Tuning a nanobody against a DUF1508 domain-containing protein

The binder covers a patch of strands and loops on a DUF1508 domain-containing protein from Pseudomonadaceae. The surface is rich in arginine and lysine, with a few acidic and nonpolar side chains among them. The binder is a nanobody, and no version of it has been made or tested: structures and binding effects alike are computed.

Target sequence: MSGWFELKKSSSGTWRVRLKTAEATLLDKGQFDDRAAAEASIALFRENCVHPERYVRRIDSSGKNYFKLRSANRDIITKSHLYDSEPTLDKAIETIMRVGTTQLIKEA

Starting nanobody: QVQLQESGGGLVQAGGSLRLSCAASGNVSSIDEVGWYRQAPGKEREFVAGIDGKGTDYADSVKGRFTISRDNAKNTVYLQMNSLKPEDTAVYYCAADIELEEELYWGQGTQVTVSS

In silico complex, binder last:
Amino acid sequence: MSGWFELKKSSSGTWRVRLKTAEATLLDKGQFDDRAAAEASIALFRENCVHPERYVRRIDSSGKNYFKLRSANRDIITKSHLYDSEPTLDKAIETIMRVGTTQLIKEA
Amino acid sequence: QVQLQESGGGLVQAGGSLRLSCAASGNVSSIDEVGWYRQAPGKEREFVAGIDGKGTDYADSVKGRFTISRDNAKNTVYLQMNSLKPEDTAVYYCAADIELEEELYWGQGTQVTVSS
Repeated sequence: MSGWFELKKSSSGTWRVRLKTAEATLLDKGQFDDRAAAEASIALFRENCVHPERYVRRIDSSGKNYFKLRSANRDIITKSHLYDSEPTLDKAIETIMRVGTTQLIKEA
Repeated sequence: QVQLQESGGGLVQAGGSLRLSCAASGNVSSIDEVGWYRQAPGKEREFVAGIDGKGTDYADSVKGRFTISRDNAKNTVYLQMNSLKPEDTAVYYCAADIELEEELYWGQGTQVTVSS
């Protein structure tokens, strides 16, 4: 399975980053002021996404599952989409750990 | 919006104790986790202790000496610092992880100075 980051400039001029595979969008993060900020966020994500202990699993106020990805120093790197179940969240984490270091960046 | 106000910093001799307070106001129900961080001169900010609905966590350098606790009636998180060492000298920051927000929300910091 291969993954890539997608960069997209919105009509408002802000930038959005997605982590994708052929089957899913695993991360979707906006609204960066410029392309450089978006690319810096990708670099930070790559550095942290391979560490299983940096994923903190949570349940939101509506009962949905998500994770927080934290740095070694407990800063928040990103928070995931909402998932309906723990198994689907766990599968997403497993996939992210496998593909999240990809050097492929596509502009949409 | 959440507001965080730290207090309790000061000057203390090595071996002494201080208690820091982080009082939260505003939309406090949105807070998922509260943590204490510190930054010594010339060093990067480092995690000290955190508390959420499931429990507490500590940096190795403070385990056994520092205790984080919470008073939900007052919306206040405390950091009890015992057996203080000169190396604990730093600005201490309270930070809140707010549900639905991507980044931590930080207080202004309170200075702790431990003299030998």

Numbering is sequential along each chain, with no antibody scheme. Initially, the binder's Asp32 and Glu33 in CDR1, Asp52 and Asp57 in CDR2, and Asp97 in CDR3 form salt bridges with the basic patch. Its framework residues Tyr37, Arg45 and Phe47 meet the target loop from Asn73 to Asp75. Each round modifies the baseline, meaning the best design so far.

Round 1 makes Glu99→Tyr in CDR3. The variant is expected to bind more weakly than the baseline, so it is set aside. Glutamate hydrogen-bonds to the backbone of target Ser61, despite lying near the like-charged Asp60. Tyrosine instead rests against target Asp60 and Tyr66, which apparently does not repay the lost bond.

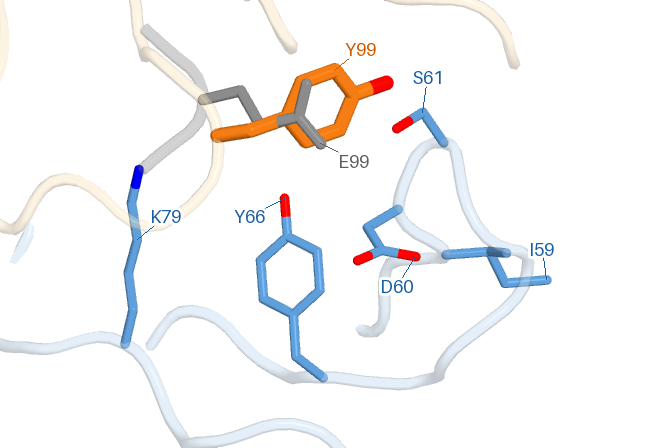
Glu99→Tyr, with the old side chain gray, the new one orange, and target residues including Asp60, Ser61 and Tyr66 blue. Dashes in these pictures mark polar contacts in a single prediction; the text counts only contacts that most of the models share.

Round 2 looks at Glu102→Ile, also in CDR3. The predicted call is reduced binding, and the baseline stands. A hydrogen bond to the backbone of target Lys79 gives way to packing against Lys29, suggesting that a polar partner suits these lysines better.

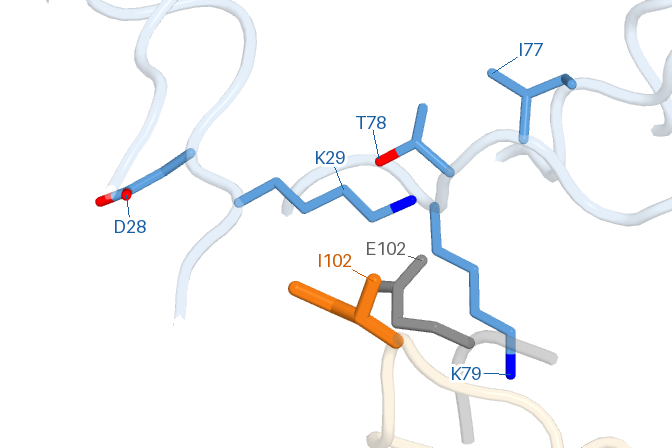
Glu102→Ile beside target Lys29 and Lys79.

Round 3 combines Asp32→Tyr, Asp52→Tyr and Leu104→Met, one in each CDR. Against the baseline, predicted binding is better, and all three carry forward. Asp32 loses its salt bridges to target Arg58 and Lys68, but Tyr32 lies against Arg58 and Tyr66 and hydrogen-bonds to Tyr66 and the Ile59 backbone. Tyr52 gives up a bridge to Arg58 without finding a lasting contact, while Met104 touches target Ile76 as leucine does. The binder's Asp97 also trades target Lys79 for Arg58 and Arg70. This round alone cannot assign the credit.

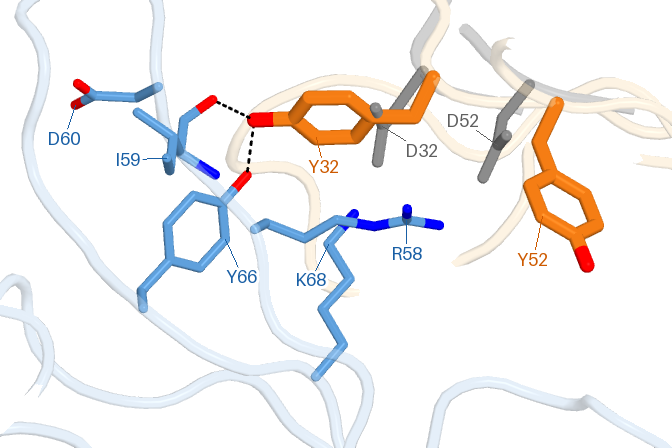
Asp32→Tyr and Asp52→Tyr with target Arg58, Ile59, Tyr66 and Lys68.

Round 4 tries Glu99→Arg. The expectation is that it weakens binding greatly, and it is dropped. In this baseline, Glu99 nestles against target Asp60 and Ser61, bonding to both the serine's backbone and its side chain. A positive charge near Asp60 looks attractive, yet the variant cannot be placed reliably on the target. Perhaps the serine bonds matter more than the repulsion.

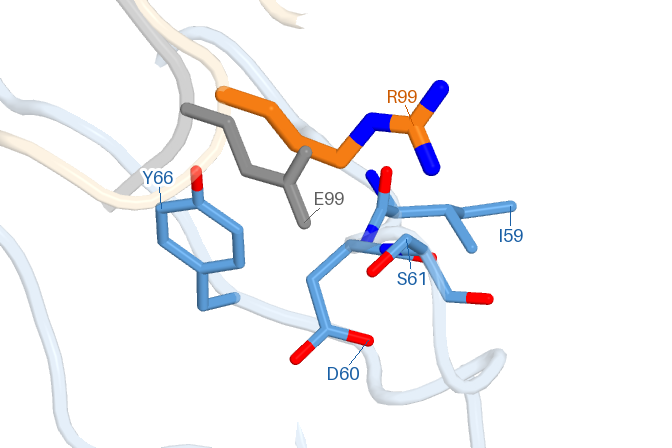
Glu99→Arg, laid onto the earlier pose, near target Asp60 and Ser61.

Round 5 makes Tyr32→Ser. This variant is predicted to bind far more weakly than the baseline, so tyrosine stays. Serine only grazes target Tyr66, losing the ring's packing and both hydrogen bonds, and the binder's Asp97 loses its bridge to target Arg58. A hydroxyl without the ring's reach seems insufficient.

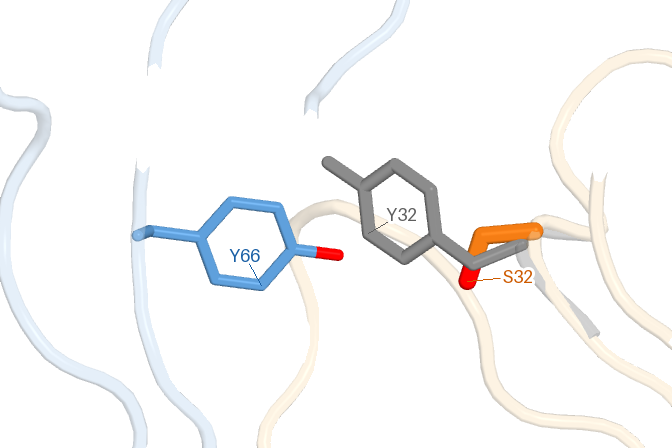
Tyr32→Ser beside target Tyr66, with the old binder laid onto the new pose.

Round 6 examines Glu99→Asp. The prediction is reduced binding, and glutamate remains. The shorter acid leaves target Ser61 for a salt bridge with Arg58 and a hydrogen bond to Tyr66. Meanwhile, the binder's Tyr32 loses its hold on target Ile59 and Tyr66. Even a change that conserves charge can disturb a neighbor.

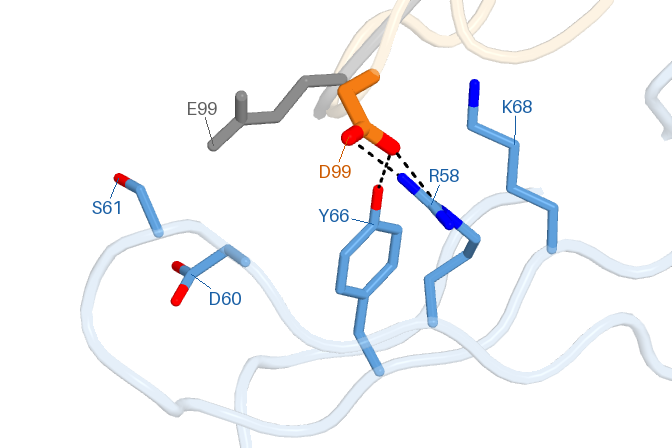
Glu99→Asp among target Arg58, Ser61 and Tyr66.

Round 7 joins Asp57→Thr in CDR2 with Ile98→Leu and Glu99→Arg in CDR3. Relative to the baseline, computed binding is far worse, and none is kept. In the baseline, Asp57 pairs with target Arg74, and the Ile98 backbone bonds to target Lys68. No dependable complex emerges for comparison, though Arg99 alone could account for the decline.

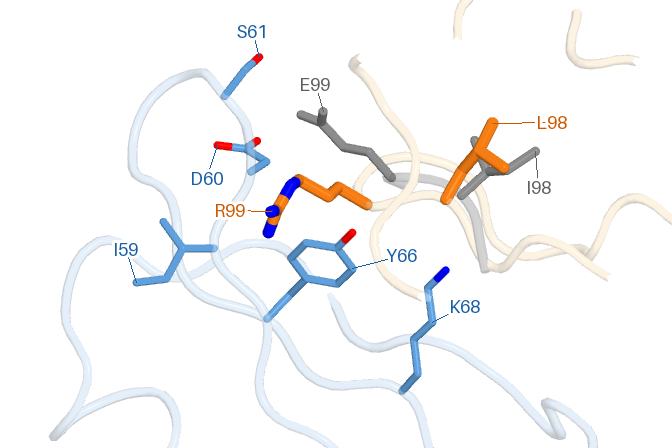
Glu99→Arg and Ile98→Leu, laid onto the earlier pose, with target Asp60, Ser61 and Lys68.

Round 8 revisits Glu99→Tyr on the current baseline. The forecast is that it weakens binding sharply, and it is again discarded. The binding mode is uncertain, but the ring plausibly cannot reproduce glutamate's bonds to target Ser61.

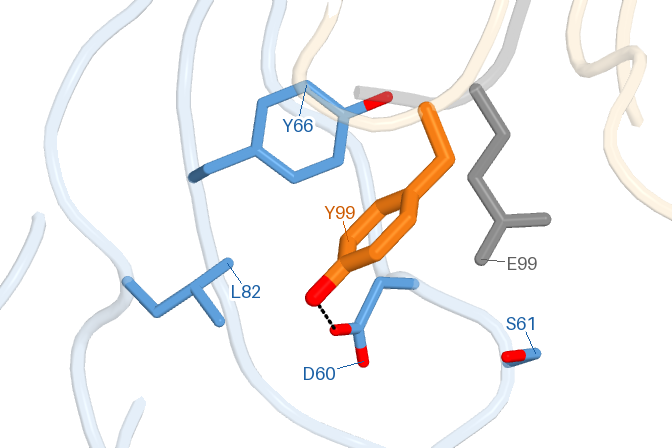
Glu99→Tyr near target Asp60, Ser61, Tyr66 and Leu82.

Round 9 brings together Tyr32→Trp, Glu33→Ser and Ile98→Pro. The variant is expected to show much weaker binding, leaving the baseline in place. With no trustworthy arrangement to inspect, chemistry offers three suspects. Tryptophan lacks tyrosine's hydroxyl, serine cannot replace Glu33's salt bridges to target Arg58 and Arg70, and proline constrains a backbone that bonds to target Lys68.

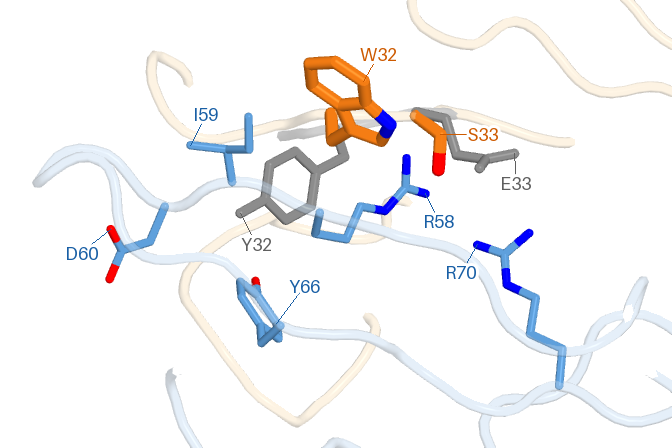
Tyr32→Trp and Glu33→Ser, laid onto the earlier pose, with target Arg58, Tyr66 and Arg70.

Round 10 looks at Asp57→Tyr. The predicted call is enhanced binding, making this the new baseline. The salt bridge to target Arg74 disappears, and tyrosine has no consistent contact of its own. The benefit may be indirect: the binder's Glu33 now pairs with Arg74, its Tyr37 hydrogen-bonds to target Arg70, and its Tyr52 leans on target Arg58.

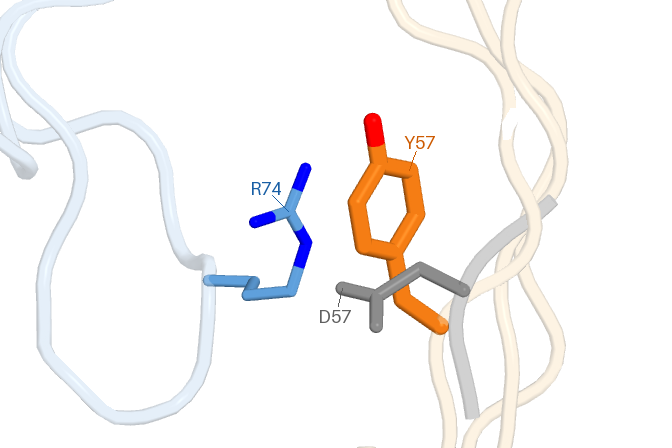
Asp57→Tyr beside target Arg74.

Round 11 makes Tyr32→Glu. Compared with the baseline, modelled binding is worse, so Tyr32 is retained. Glutamate bridges to target Arg58 and Lys68 and still bonds to Tyr66, but loses the Ile59 backbone bond and the packing against Tyr66. Even on a basic surface, aromatic fit appears to outweigh added charge pairs here.

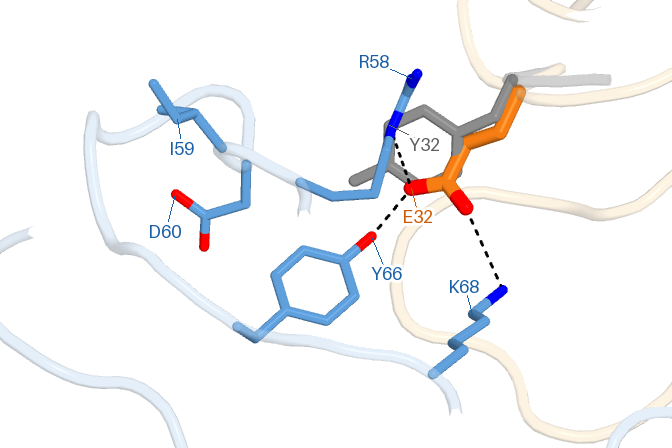
Tyr32→Glu with target Arg58, Ile59, Tyr66 and Lys68.

Round 12 tries Glu99→Met. The expectation is that it weakens binding greatly, and it is not adopted. Methionine removes the repulsion with target Asp60 but is a poor hydrogen-bond partner for Ser61. That explanation is tentative, since the variant settles into no clear position.

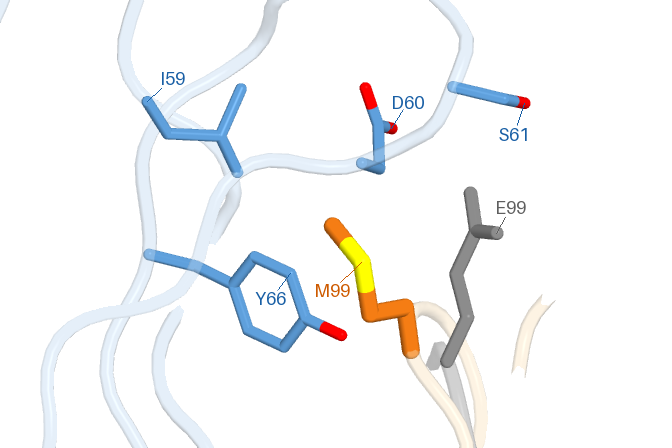
Glu99→Met, laid onto the earlier pose, near target Asp60 and Ser61.

Round 13 introduces Met104→Gln in CDR3. The variant is predicted to bind far more weakly than the baseline and is set aside. Methionine lies against target Ile76. The new complex is unresolved, but a polar amide is probably a poor match for that hydrocarbon side chain.

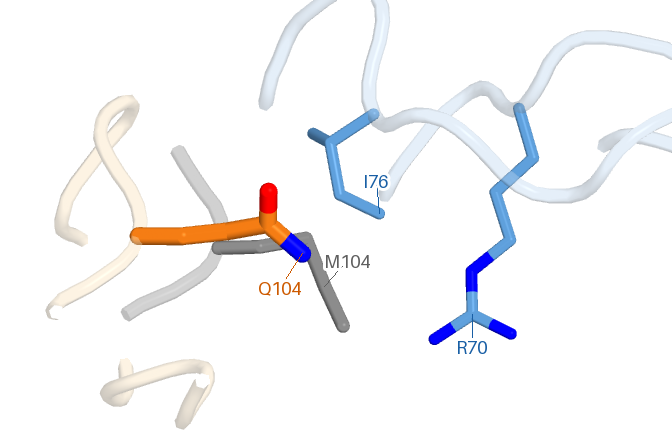
Met104→Gln with target Arg70 and Ile76.

Round 14 examines Met104→Leu, restoring the starting residue. The prediction is enhanced binding, and leucine joins the baseline. Both side chains touch target Ile76, so the contacts do not explain the gain. Leucine's lower flexibility may help.

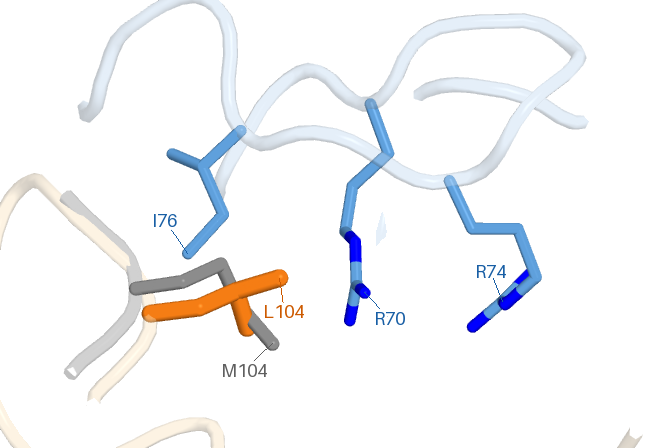
Met104→Leu with target Arg70, Arg74 and Ile76.

Round 15 combines Tyr32→Gln, Glu99→Ile and Leu100→Trp. Against the baseline, predicted binding is far worse, and all three are dropped. The binder's Leu100, in CDR3, rests against target Asp60 and Tyr66 and bonds to Tyr66 through its backbone. The changes thus alter adjoining contacts around target Ile59, Ser61 and Tyr66 at once. No credible complex results, and their effects cannot be separated.

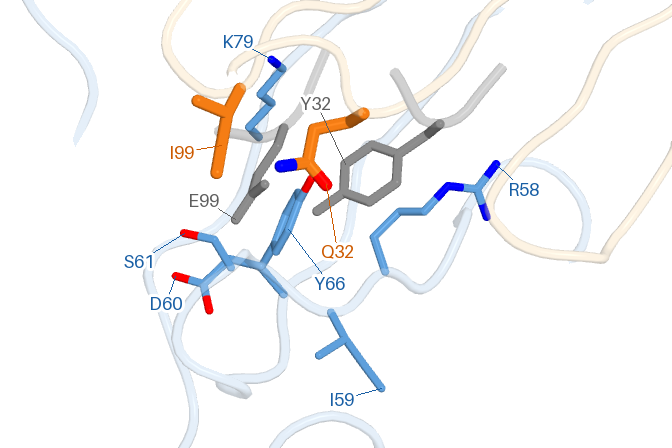
Tyr32→Gln and Glu99→Ile with target Arg58, Ile59, Ser61 and Tyr66.

Round 16 groups Tyr32→Glu, Leu100→Val and Leu104→Tyr. The forecast is that they weaken binding severely, so the baseline holds. Glu32 is already disfavored alone, valine shortens the side chain facing target Tyr66, and tyrosine adds bulk beside target Ile76. Any could contribute, but the geometry is too uncertain to say.

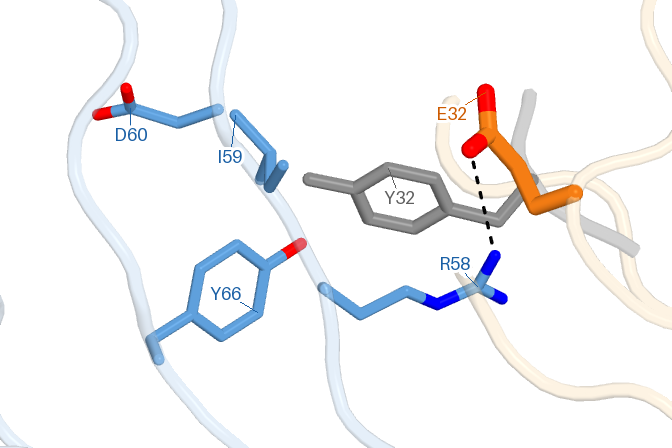
Tyr32→Glu with target Arg58, Ile59, Asp60 and Tyr66.

Round 17 makes Tyr52→Asp, restoring the starting residue in CDR2. The variant is expected to bind more strongly than the baseline and is kept. Packing and a hydrogen bond with target Arg58 give way to a salt bridge, and the binder's Tyr57 now lies against target Arg74. Both may contribute.

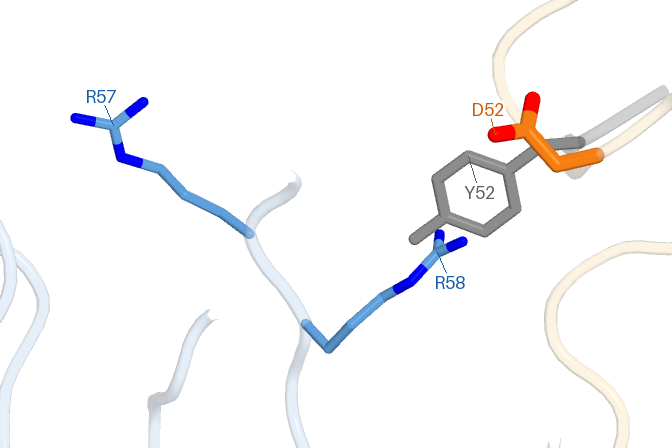
Tyr52→Asp beside target Arg57 and Arg58.

The best design overall comes from round 17 and is predicted to bind far better than the start. With positions 52 and 104 restored, it differs only by Asp32→Tyr and Asp57→Tyr.

Final nanobody: QVQLQESGGGLVQAGGSLRLSCAASGNVSSIYEVGWYRQAPGKEREFVAGIDGKGTYYADSVKGRFTISRDNAKNTVYLQMNSLKPEDTAVYYCAADIELEEELYWGQGTQVTVSS

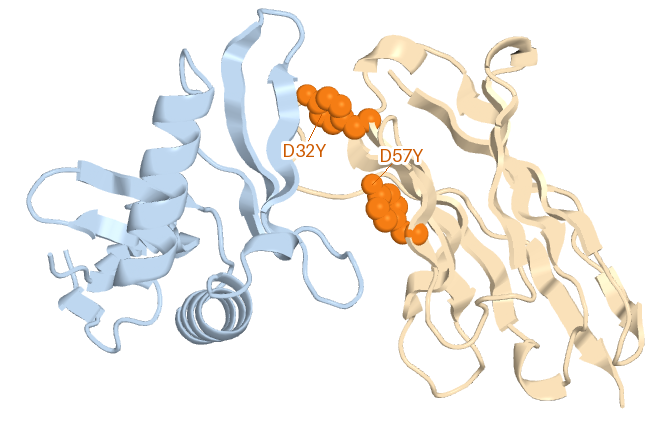
The final complex, with the target pale blue, the binder pale orange, and side chains that differ from the start as orange spheres.

For this target, the predictions favor a binder that mixes acids with well-placed rings. Glu33, Asp52 and Asp97 supply negative charge for the target's Arg58, Lys68, Arg70 and Arg74. Tyrosine at binder position 32 provides packing and hydrogen bonds around target Arg58, Ile59 and Tyr66, while tyrosine at 57 joins the framework in covering target Arg74. In CDR3, the preferences are glutamate at 99 to reach target Ser61, glutamate over isoleucine at 102, and leucine at 104 against target Ile76.

The predictions argue against a small or acidic side chain at binder position 32 and a polar one at 104. They also argue against replacing Glu99 merely because it sits near another acid, since every substitute tried there lowers predicted binding.